Mutational analysis of a nanobody designed against an Aeromonas winged helix-turn-helix protein

Target, a winged helix-turn-helix domain-containing protein from Aeromonas: MDPDHAPHLHAFGRFVLDSKQLTLTRSQDGNPTSVRVSAAEARLLHFFLTHAGCLHSKETLLAIGWDGRPVSASSLPVAIANLRRYLDTPEQEAVIRTLPRQGYLLMLSPAAMQAIPTTSPPP

Starting binder, a nanobody (VHH) of 118 residues: QVQLVESGGGLVQAGGSLRLSCAASRSDFIIWIMGWYRQAPGKQRELVADILRGGGTKYADSVKGRFTIARDNAKNTAYLQMNSLKPEDTAVYYCNALILASGVENLWGQGTQVTVSS

Predicted complex (target, then binder):
Amino acid sequence: MDPDHAPHLHAFGRFVLDSKQLTLTRSQDGNPTSVRVSAAEARLLHFFLTHAGCLHSKETLLAIGWDGRPVSASSLPVAIANLRRYLDTPEQEAVIRTLPRQGYLLMLSPAAMQAIPTTSPPP
Amino acid sequence: QVQLVESGGGLVQAGGSLRLSCAASRSDFIIWIMGWYRQAPGKQRELVADILRGGGTKYADSVKGRFTIARDNAKNTAYLQMNSLKPEDTAVYYCNALILASGVENLWGQGTQVTVSS
Repeated sequence: MDPDHAPHLHAFGRFVLDSKQLTLTRSQDGNPTSVRVSAAEARLLHFFLTHAGCLHSKETLLAIGWDGRPVSASSLPVAIANLRRYLDTPEQEAVIRTLPRQGYLLMLSPAAMQAIPTTSPPP
Repeated sequence: QVQLVESGGGLVQAGGSLRLSCAASRSDFIIWIMGWYRQAPGKQRELVADILRGGGTKYADSVKGRFTIARDNAKNTAYLQMNSLKPEDTAVYYCNALILASGVENLWGQGTQVTVSS
């Protein structure tokens, strides 16, 4: 089953990444708010989501985020900082960790790791 | 056009129980989050409970241990079991759903009255 009927919508926890419109929407007490993200930020976040818990080198992330094009040395750290700011909620459902000299990984809470549930527990 | 249909409200004595239901009128989309909010006279609307597609829940502190939210994704329906009701639970209860269609859409029900008499 397609997780979202729209392959560009990627739900995780209380967030949805729209990789076509380049938005990250956060649910906040029935009042969703959205931020615009760059194409690089969307590519990185989607890659992190599909490889959660795995360590990724800076070289890999540069290739993913900017499609292998040369960019300044600050591009990746800036994109990571922005993603951290967007994901910073009290629930800490998605946290990007830096492993010094090794790279970055995304940690998802159990609730955030869901793609599309098949059945909720019975009441 | 998607509509949320709430049911199950009414008048109940303190200590009693009610079960609210909220169903989406269509099923050609994914419901990401469903939940209930309530608004008492003179107060702002507040979260009661919501439930993620995968089953993760969030409850207001005032209802923890007394209310249980569940969802049936096959029916695009959520349920709020409300036990040990108190007069302060009196409010209009609104169903809310965030859906994934062409984008993220936010839907609200029309509300159902819950009145808890002492």

The site comprises the target's N-terminal loop, the strands carrying L9, A11, V16 and P32, the loops at G13–R14 and D29–G30, and the C-terminal stretch around P117. It places hydrophobic side chains and exposed backbone near the positive charge of target R14. The starting binder meets this surface with all three complementarity-determining regions (CDRs) and with its framework residues Y37 and W108.

All structures and binding effects described here are predicted, and none is measured. Residues are numbered sequentially along each chain, not by an antibody scheme. Every mutation is in the binder, and each round is compared with the parent, the best design up to that point.

1. D50->Q and G54->P alter CDR2. In the parent, D50 forms a salt bridge with target R14, while G54 only grazes target Q114. The variant is predicted to bind far worse, and the parent is kept. No reliable binding geometry emerges. Glutamine lacks the charge that pairs with arginine, and proline restricts the loop backbone, so either mutation could be responsible.

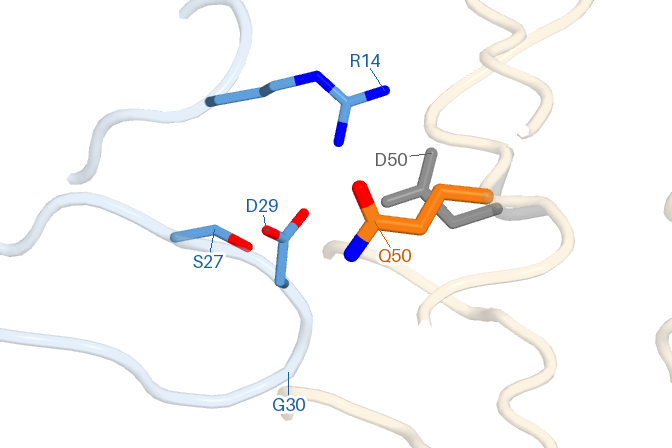
D50->Q overlaid on the parent's pose, with the old side chain in gray, the new one in orange and target R14, S27, D29 and G30 in blue. In every panel, a dashed line is a polar contact in that particular model; the text follows the consensus of the predictions, so the two can differ.

2. I30->F and I33->F place two aromatic rings in CDR1. I30 lies against target P3, D4 and H5, and I33 against target R14. The variant ranks lower and is set aside. F30 now contacts target P117 and F33 target S27, while binder L98 loses target P32. The larger rings may fit poorly where the isoleucines sat, since both leave their original partners.

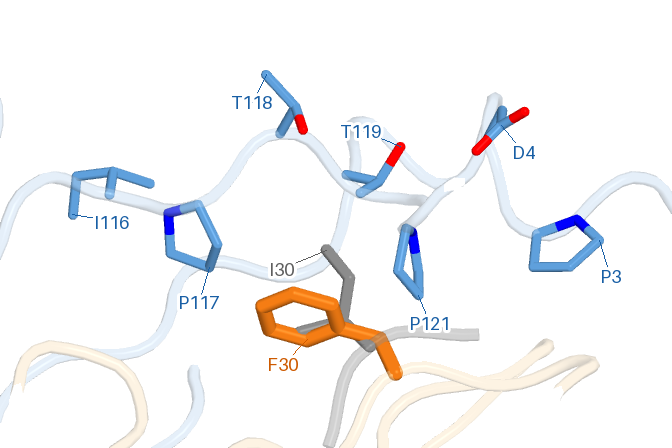
I30->F, shown with target P3, D4, I116 and P117.

3. D50->N in CDR2 is paired with N106->Y in CDR3. D50 holds the salt bridge to target R14, and N106 hydrogen-bonds to the backbone of target G30 and rests on target P32. The modelled interaction gets much weaker, so neither mutation is retained. The binder can no longer be placed with confidence. A second neutral amide at position 50 suggests that the charge matters, although the bulky tyrosine may also contribute.

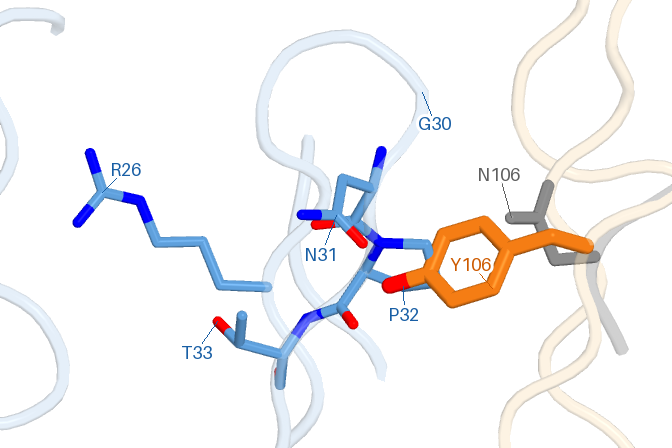
N106->Y overlaid on the parent's pose, near target G30, N31 and P32.

4. R53->Q changes a CDR2 residue that touches target P117, and L100->W enlarges a CDR3 residue seated on target L9 and V16. The pair underperforms in silico, and the parent stands. Q53 keeps the proline contact, but W100 moves to target A11, and the backbone of binder S102 loses its hydrogen bond to target H8. The indole is plausibly too large for a patch that accommodates leucine.

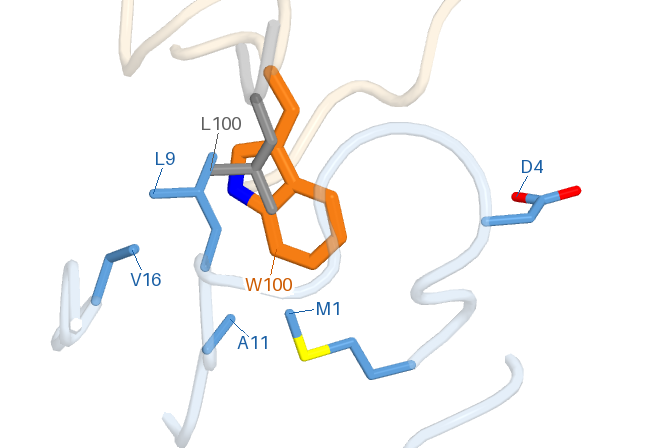
L100->W, shown with target L9, A11 and V16.

5. I30->S and L98->V shorten side chains in CDR1 and CDR3. I30 contacts target P3, D4 and H5, and L98 contacts target P32. The variant ranks far lower and is dropped. The prediction settles on no dependable pose, so there are no new contacts to interpret. Removing nonpolar surface at two places at once is a possible cause.

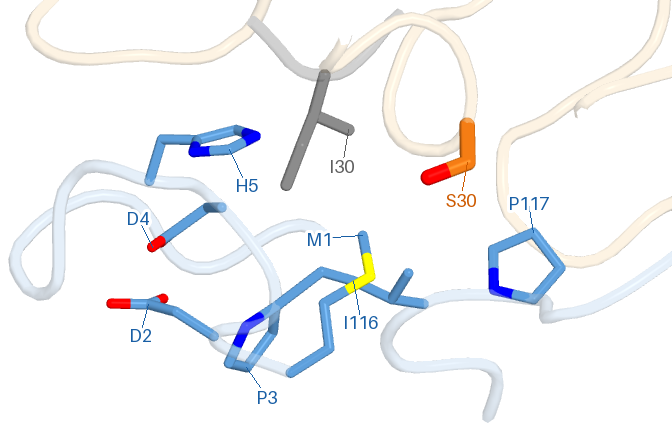
I30->S overlaid on the parent's pose, near target P3, D4 and H5.

6. L98->E and L100->T make CDR3 more polar. The leucines cover target P32 and target L9 and V16, respectively. Predicted binding is much worse, leaving the parent in place. E98 hydrogen-bonds to target S27, and T100 keeps only target L9. Binder W32 and W108 also lose their contacts with target A11 and G30, respectively. One hydrogen bond probably cannot repay the lost hydrophobic packing and the cost of partly burying a carboxylate.

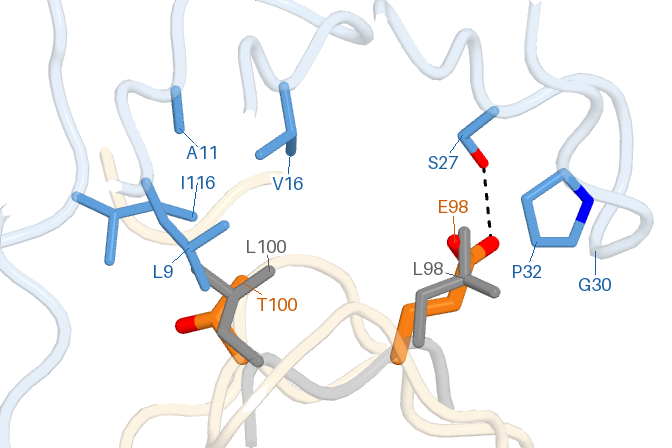
L98->E and L100->T, shown with target L9, V16, S27 and P32.

7. I33->Y and G54->M add bulk to CDR1 and CDR2, where I33 leans on target R14 and G54 scarcely reaches target Q114. The modelled interaction gets weaker, and the parent is unchanged. Y33 contacts target R14 and S27, and M54 lies against target Q114 and hydrogen-bonds to it through its own backbone. However, binder Y37 and N106 both lose their hydrogen bonds to the backbone of target G30, and binder K58 comes close to the like charge of target R14. These indirect costs may outweigh the local gains.

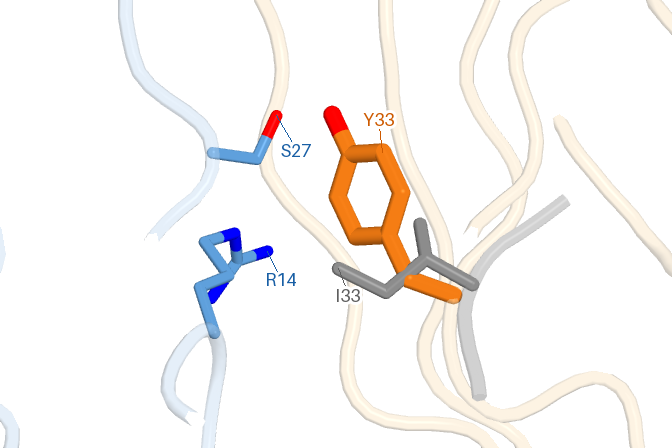
I33->Y, shown with target R14 and S27.

8. D28->T and I30->R make CDR1 more positive. D28 makes marginal contact with target H5, and I30 sits against target P3, D4 and H5. The variant is predicted to bind better and becomes the parent. T28 only brushes target P3 and D4, and R30 only target D4, while binder W32 exchanges target A11 for S27. These contacts do not readily explain the gain. The shift in charge may suit the target's acidic N-terminus, but the two mutations cannot be separated.

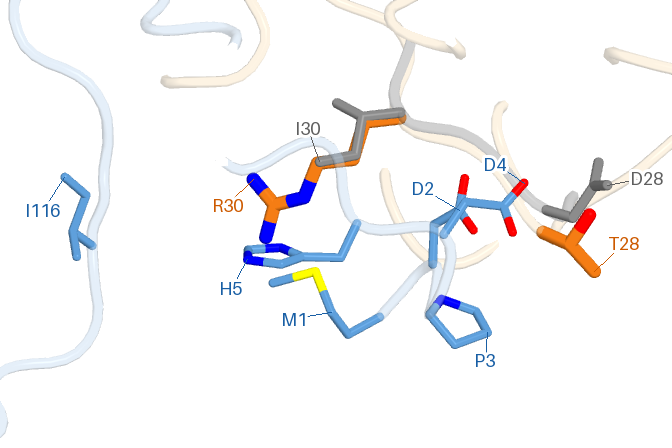
D28->T and I30->R, shown with target D2, P3, D4 and H5.

9. W32->S removes an indole from CDR1, and D50->W adds one to CDR2. W32 hydrogen-bonds to the backbone of target G13 and nestles among target R14, F15, V16 and S27, while D50 pairs with target R14. The variant underperforms by a wide margin in silico and is discarded. It adopts a different pose, with S32 hydrogen-bonded to target D67 and W50 against target E59, T60 and A63. Losing two partners of target R14 together likely undermines the original binding mode.

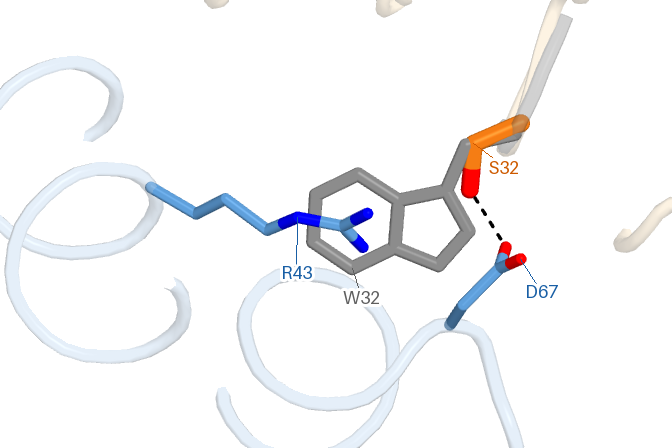
W32->S, with the parent overlaid on the variant's pose, near target R43 and D67.

10. L52->W and K58->Y introduce aromatic residues into CDR2. L52 contacts target G13, R14 and A111. K58 forms salt bridges with target D29 and E91 but also lies against the similarly charged target R14. The variant ranks much lower, and the parent is retained. W52 keeps the leucine's partners and adds target E93, whereas Y58 hardly engages target R14. Binder R30 gains a hydrogen bond to the backbone of target L9, but binder I33 loses target R14 and binder N106 loses target G30 and P32. The absence of any charge pairing at position 58, or displacement by the larger rings, could account for the result.

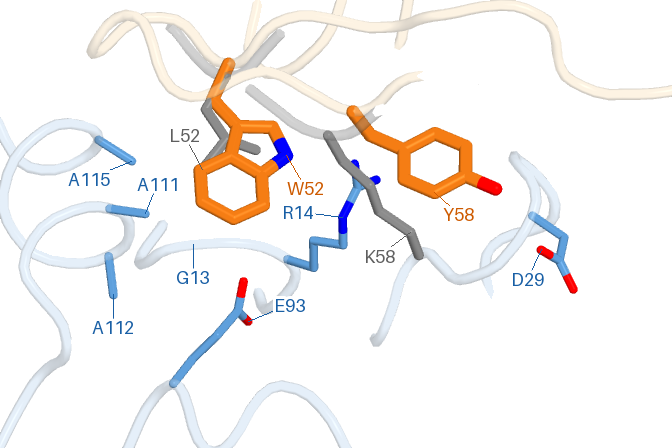
L52->W and K58->Y, shown with target G13, R14, D29, E93 and A111.

11. K58->E reverses a charge in CDR2, and N106->R adds one to CDR3. K58 bridges to target D29 and E91 beside target R14, and N106 engages target P32 and the backbone of target G30. The modelled interaction gets stronger, and both mutations are carried forward. E58 forms a salt bridge with target R14 and a hydrogen bond to the backbone of target D29, despite that residue's nearby negative charge. R106 keeps the bond to target G30, and binder R30 gains one to the backbone of target L9. Binder I33, Y37 and W108 lose some packing. Turning repulsion from target R14 into attraction is a plausible explanation, though K58->E is not tested alone.

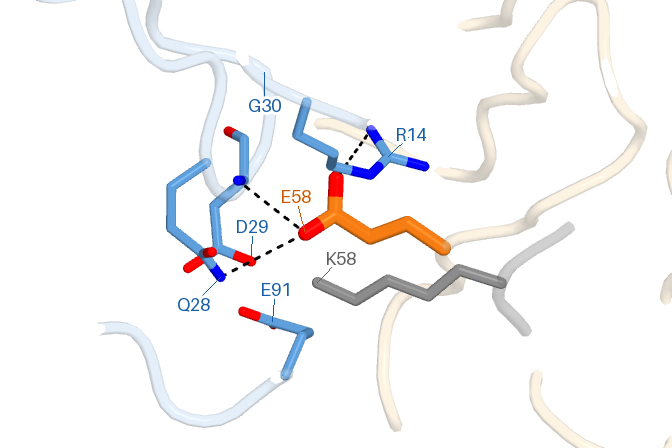
K58->E, shown with target R14, D29, G30 and E91.

12. W32->F in CDR1 accompanies G54->D in CDR2. W32 hydrogen-bonds to the backbone of target G13 and contacts target R14, F15, V16, S27 and I116, while G54 skims target Q114. The variant is predicted to bind far worse and is not kept. F32 contacts target A11, G13, R14 and V16 without the hydrogen bond, D54 only approaches target A111 to M113, and binder T28 picks up target H5. Phenylalanine lacks both the breadth and the NH donor of the indole, which may explain the loss, and an unpaired charge at position 54 could add to it.

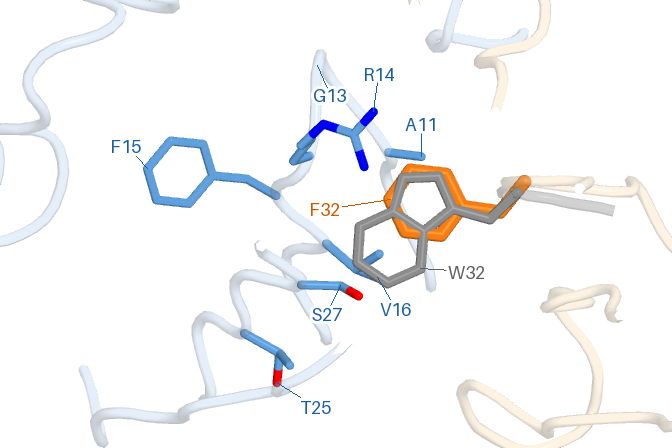
W32->F, shown with target A11, G13, R14, F15, V16 and S27.

13. R53->Q in CDR2 and L98->E in CDR3 now appear together. In this parent, R53 rests on target I116 and L98 on target P32. The combination ranks far lower, so the parent stays. The pose shifts, Q53 has no persistent partner, E98 again hydrogen-bonds to target S27, and binder E58 loses its bond to the backbone of target D29. As in round 6, a carboxylate seems ill suited to position 98, although the loss of R53 may share the blame.

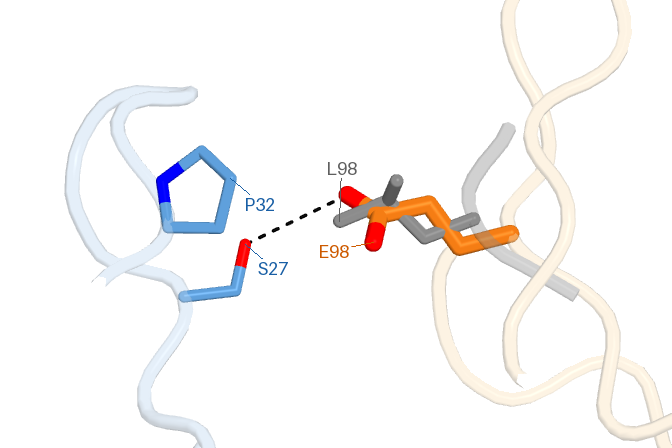
L98->E, shown with target S27 and P32.

14. G54->T and T57->A change two CDR2 residues that only lightly touch the target, at Q114 and R14 respectively. The variant outperforms the parent in silico and replaces it. T54 sits against target A111, in a helix, and hydrogen-bonds to its backbone, while A57 remains peripheral. Binder F29 gains contact with target H5, and the backbone of binder G56 hydrogen-bonds to target R14. Threonine's compact pairing of hydroxyl and methyl groups may suit this spot, and alanine may let the loop settle closer.

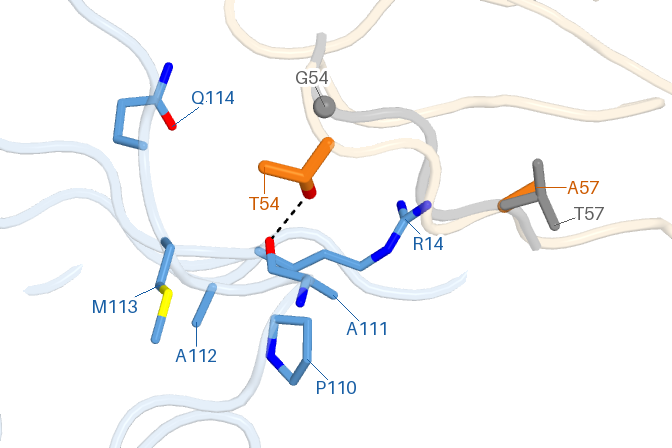
G54->T and T57->A, shown with target R14, A111 and Q114.

15. R30->H and R53->Y replace arginines in CDR1 and CDR2. R30 now forms a salt bridge with target D4, hydrogen-bonds to the backbones of target A6 and L9, and touches target P117. R53 just grazes target A115 and I116. The modelled interaction gets weaker, and the parent is kept. H30 contacts target I116 and P117, bonding to the P117 backbone, and Y53 contacts target A11 and I116, bonding to the A11 backbone. Binder T28 gains target P121, while binder F29 loses target H5. CDR1 appears to trade its hold on the target's N-terminal loop for less useful C-terminal contacts.

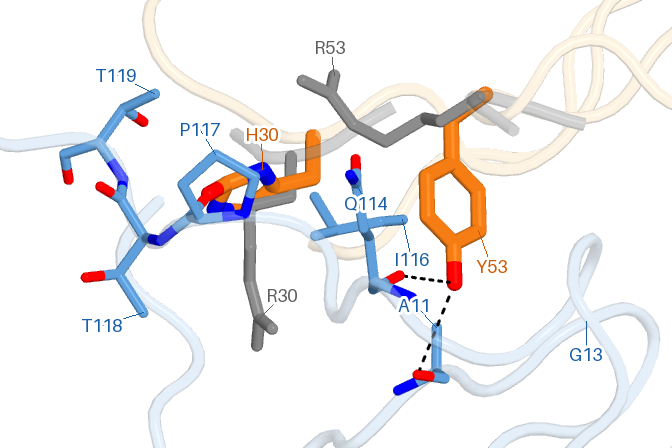
R30->H and R53->Y, shown with target A11, I116 and P117.

16. F29->L in CDR1 is combined with L100->K in CDR3. F29 lies against target H5, and L100 against target L9 and V16. The variant is predicted to bind much worse and is not adopted. No trustworthy pose is obtained. A charged lysine on a hydrophobic patch is a likely liability, but the loss of the F29 ring cannot be ruled out.

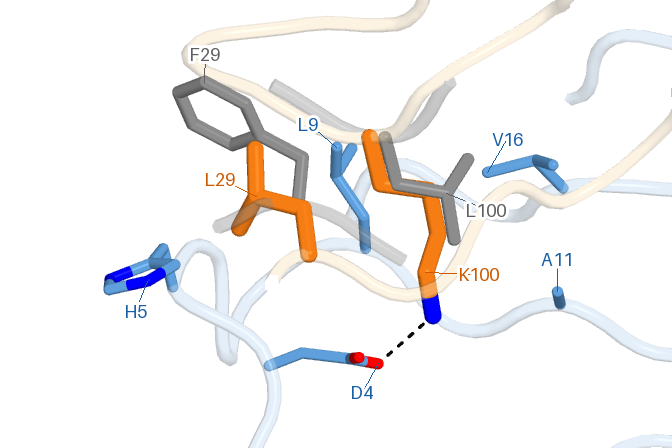
F29->L and L100->K overlaid on the parent's pose, near target H5, L9 and V16.

The best design overall is the product of round 14, carrying D28->T, I30->R, G54->T, T57->A, K58->E and N106->R. It ranks far higher than the starting binder, and its interface is predicted with confidence.

Final binder: QVQLVESGGGLVQAGGSLRLSCAASRSTFRIWIMGWYRQAPGKQRELVADILRTGGAEYADSVKGRFTIARDNAKNTAYLQMNSLKPEDTAVYYCNALILASGVERLWGQGTQVTVSS

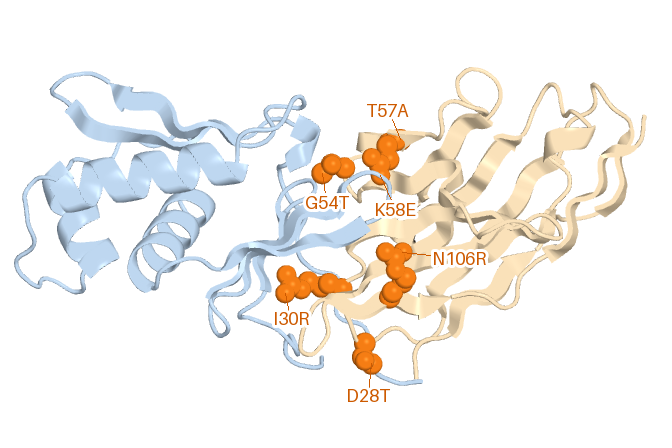
The whole final complex, with the target in pale blue, the binder in pale orange and the side chains that differ from the start as orange spheres.

Because mutations come in pairs, the preferences of single positions are inferences. The predictions favor a binder that surrounds target R14, with acidic side chains at binder positions 50 and 58 and packing from binder L52 and W32. Tryptophan at position 32 both spans the adjacent target strands and bonds to the backbone of target G13. The hydrophobic patch at target L9 and V16 suits medium aliphatic residues, supplied by binder L100 and V104. Leucine is also favored at binder position 98, although its contact with target P32 is not evident in the final model.

Around this core, the predictions favor hydrogen bonds to exposed target backbone. Arginine at binder position 30 reaches target A6 and L9 while pairing with target D4, threonine at position 54 meets target A111, and binder Y37, E58 and R106 engage target G30. The predictions disfavor designs that neutralize binder D50, shrink W32, put polar or charged residues at 98 or 100, or place large aromatic side chains at 30, 33, 52 or 100, even when those residues make new contacts of their own.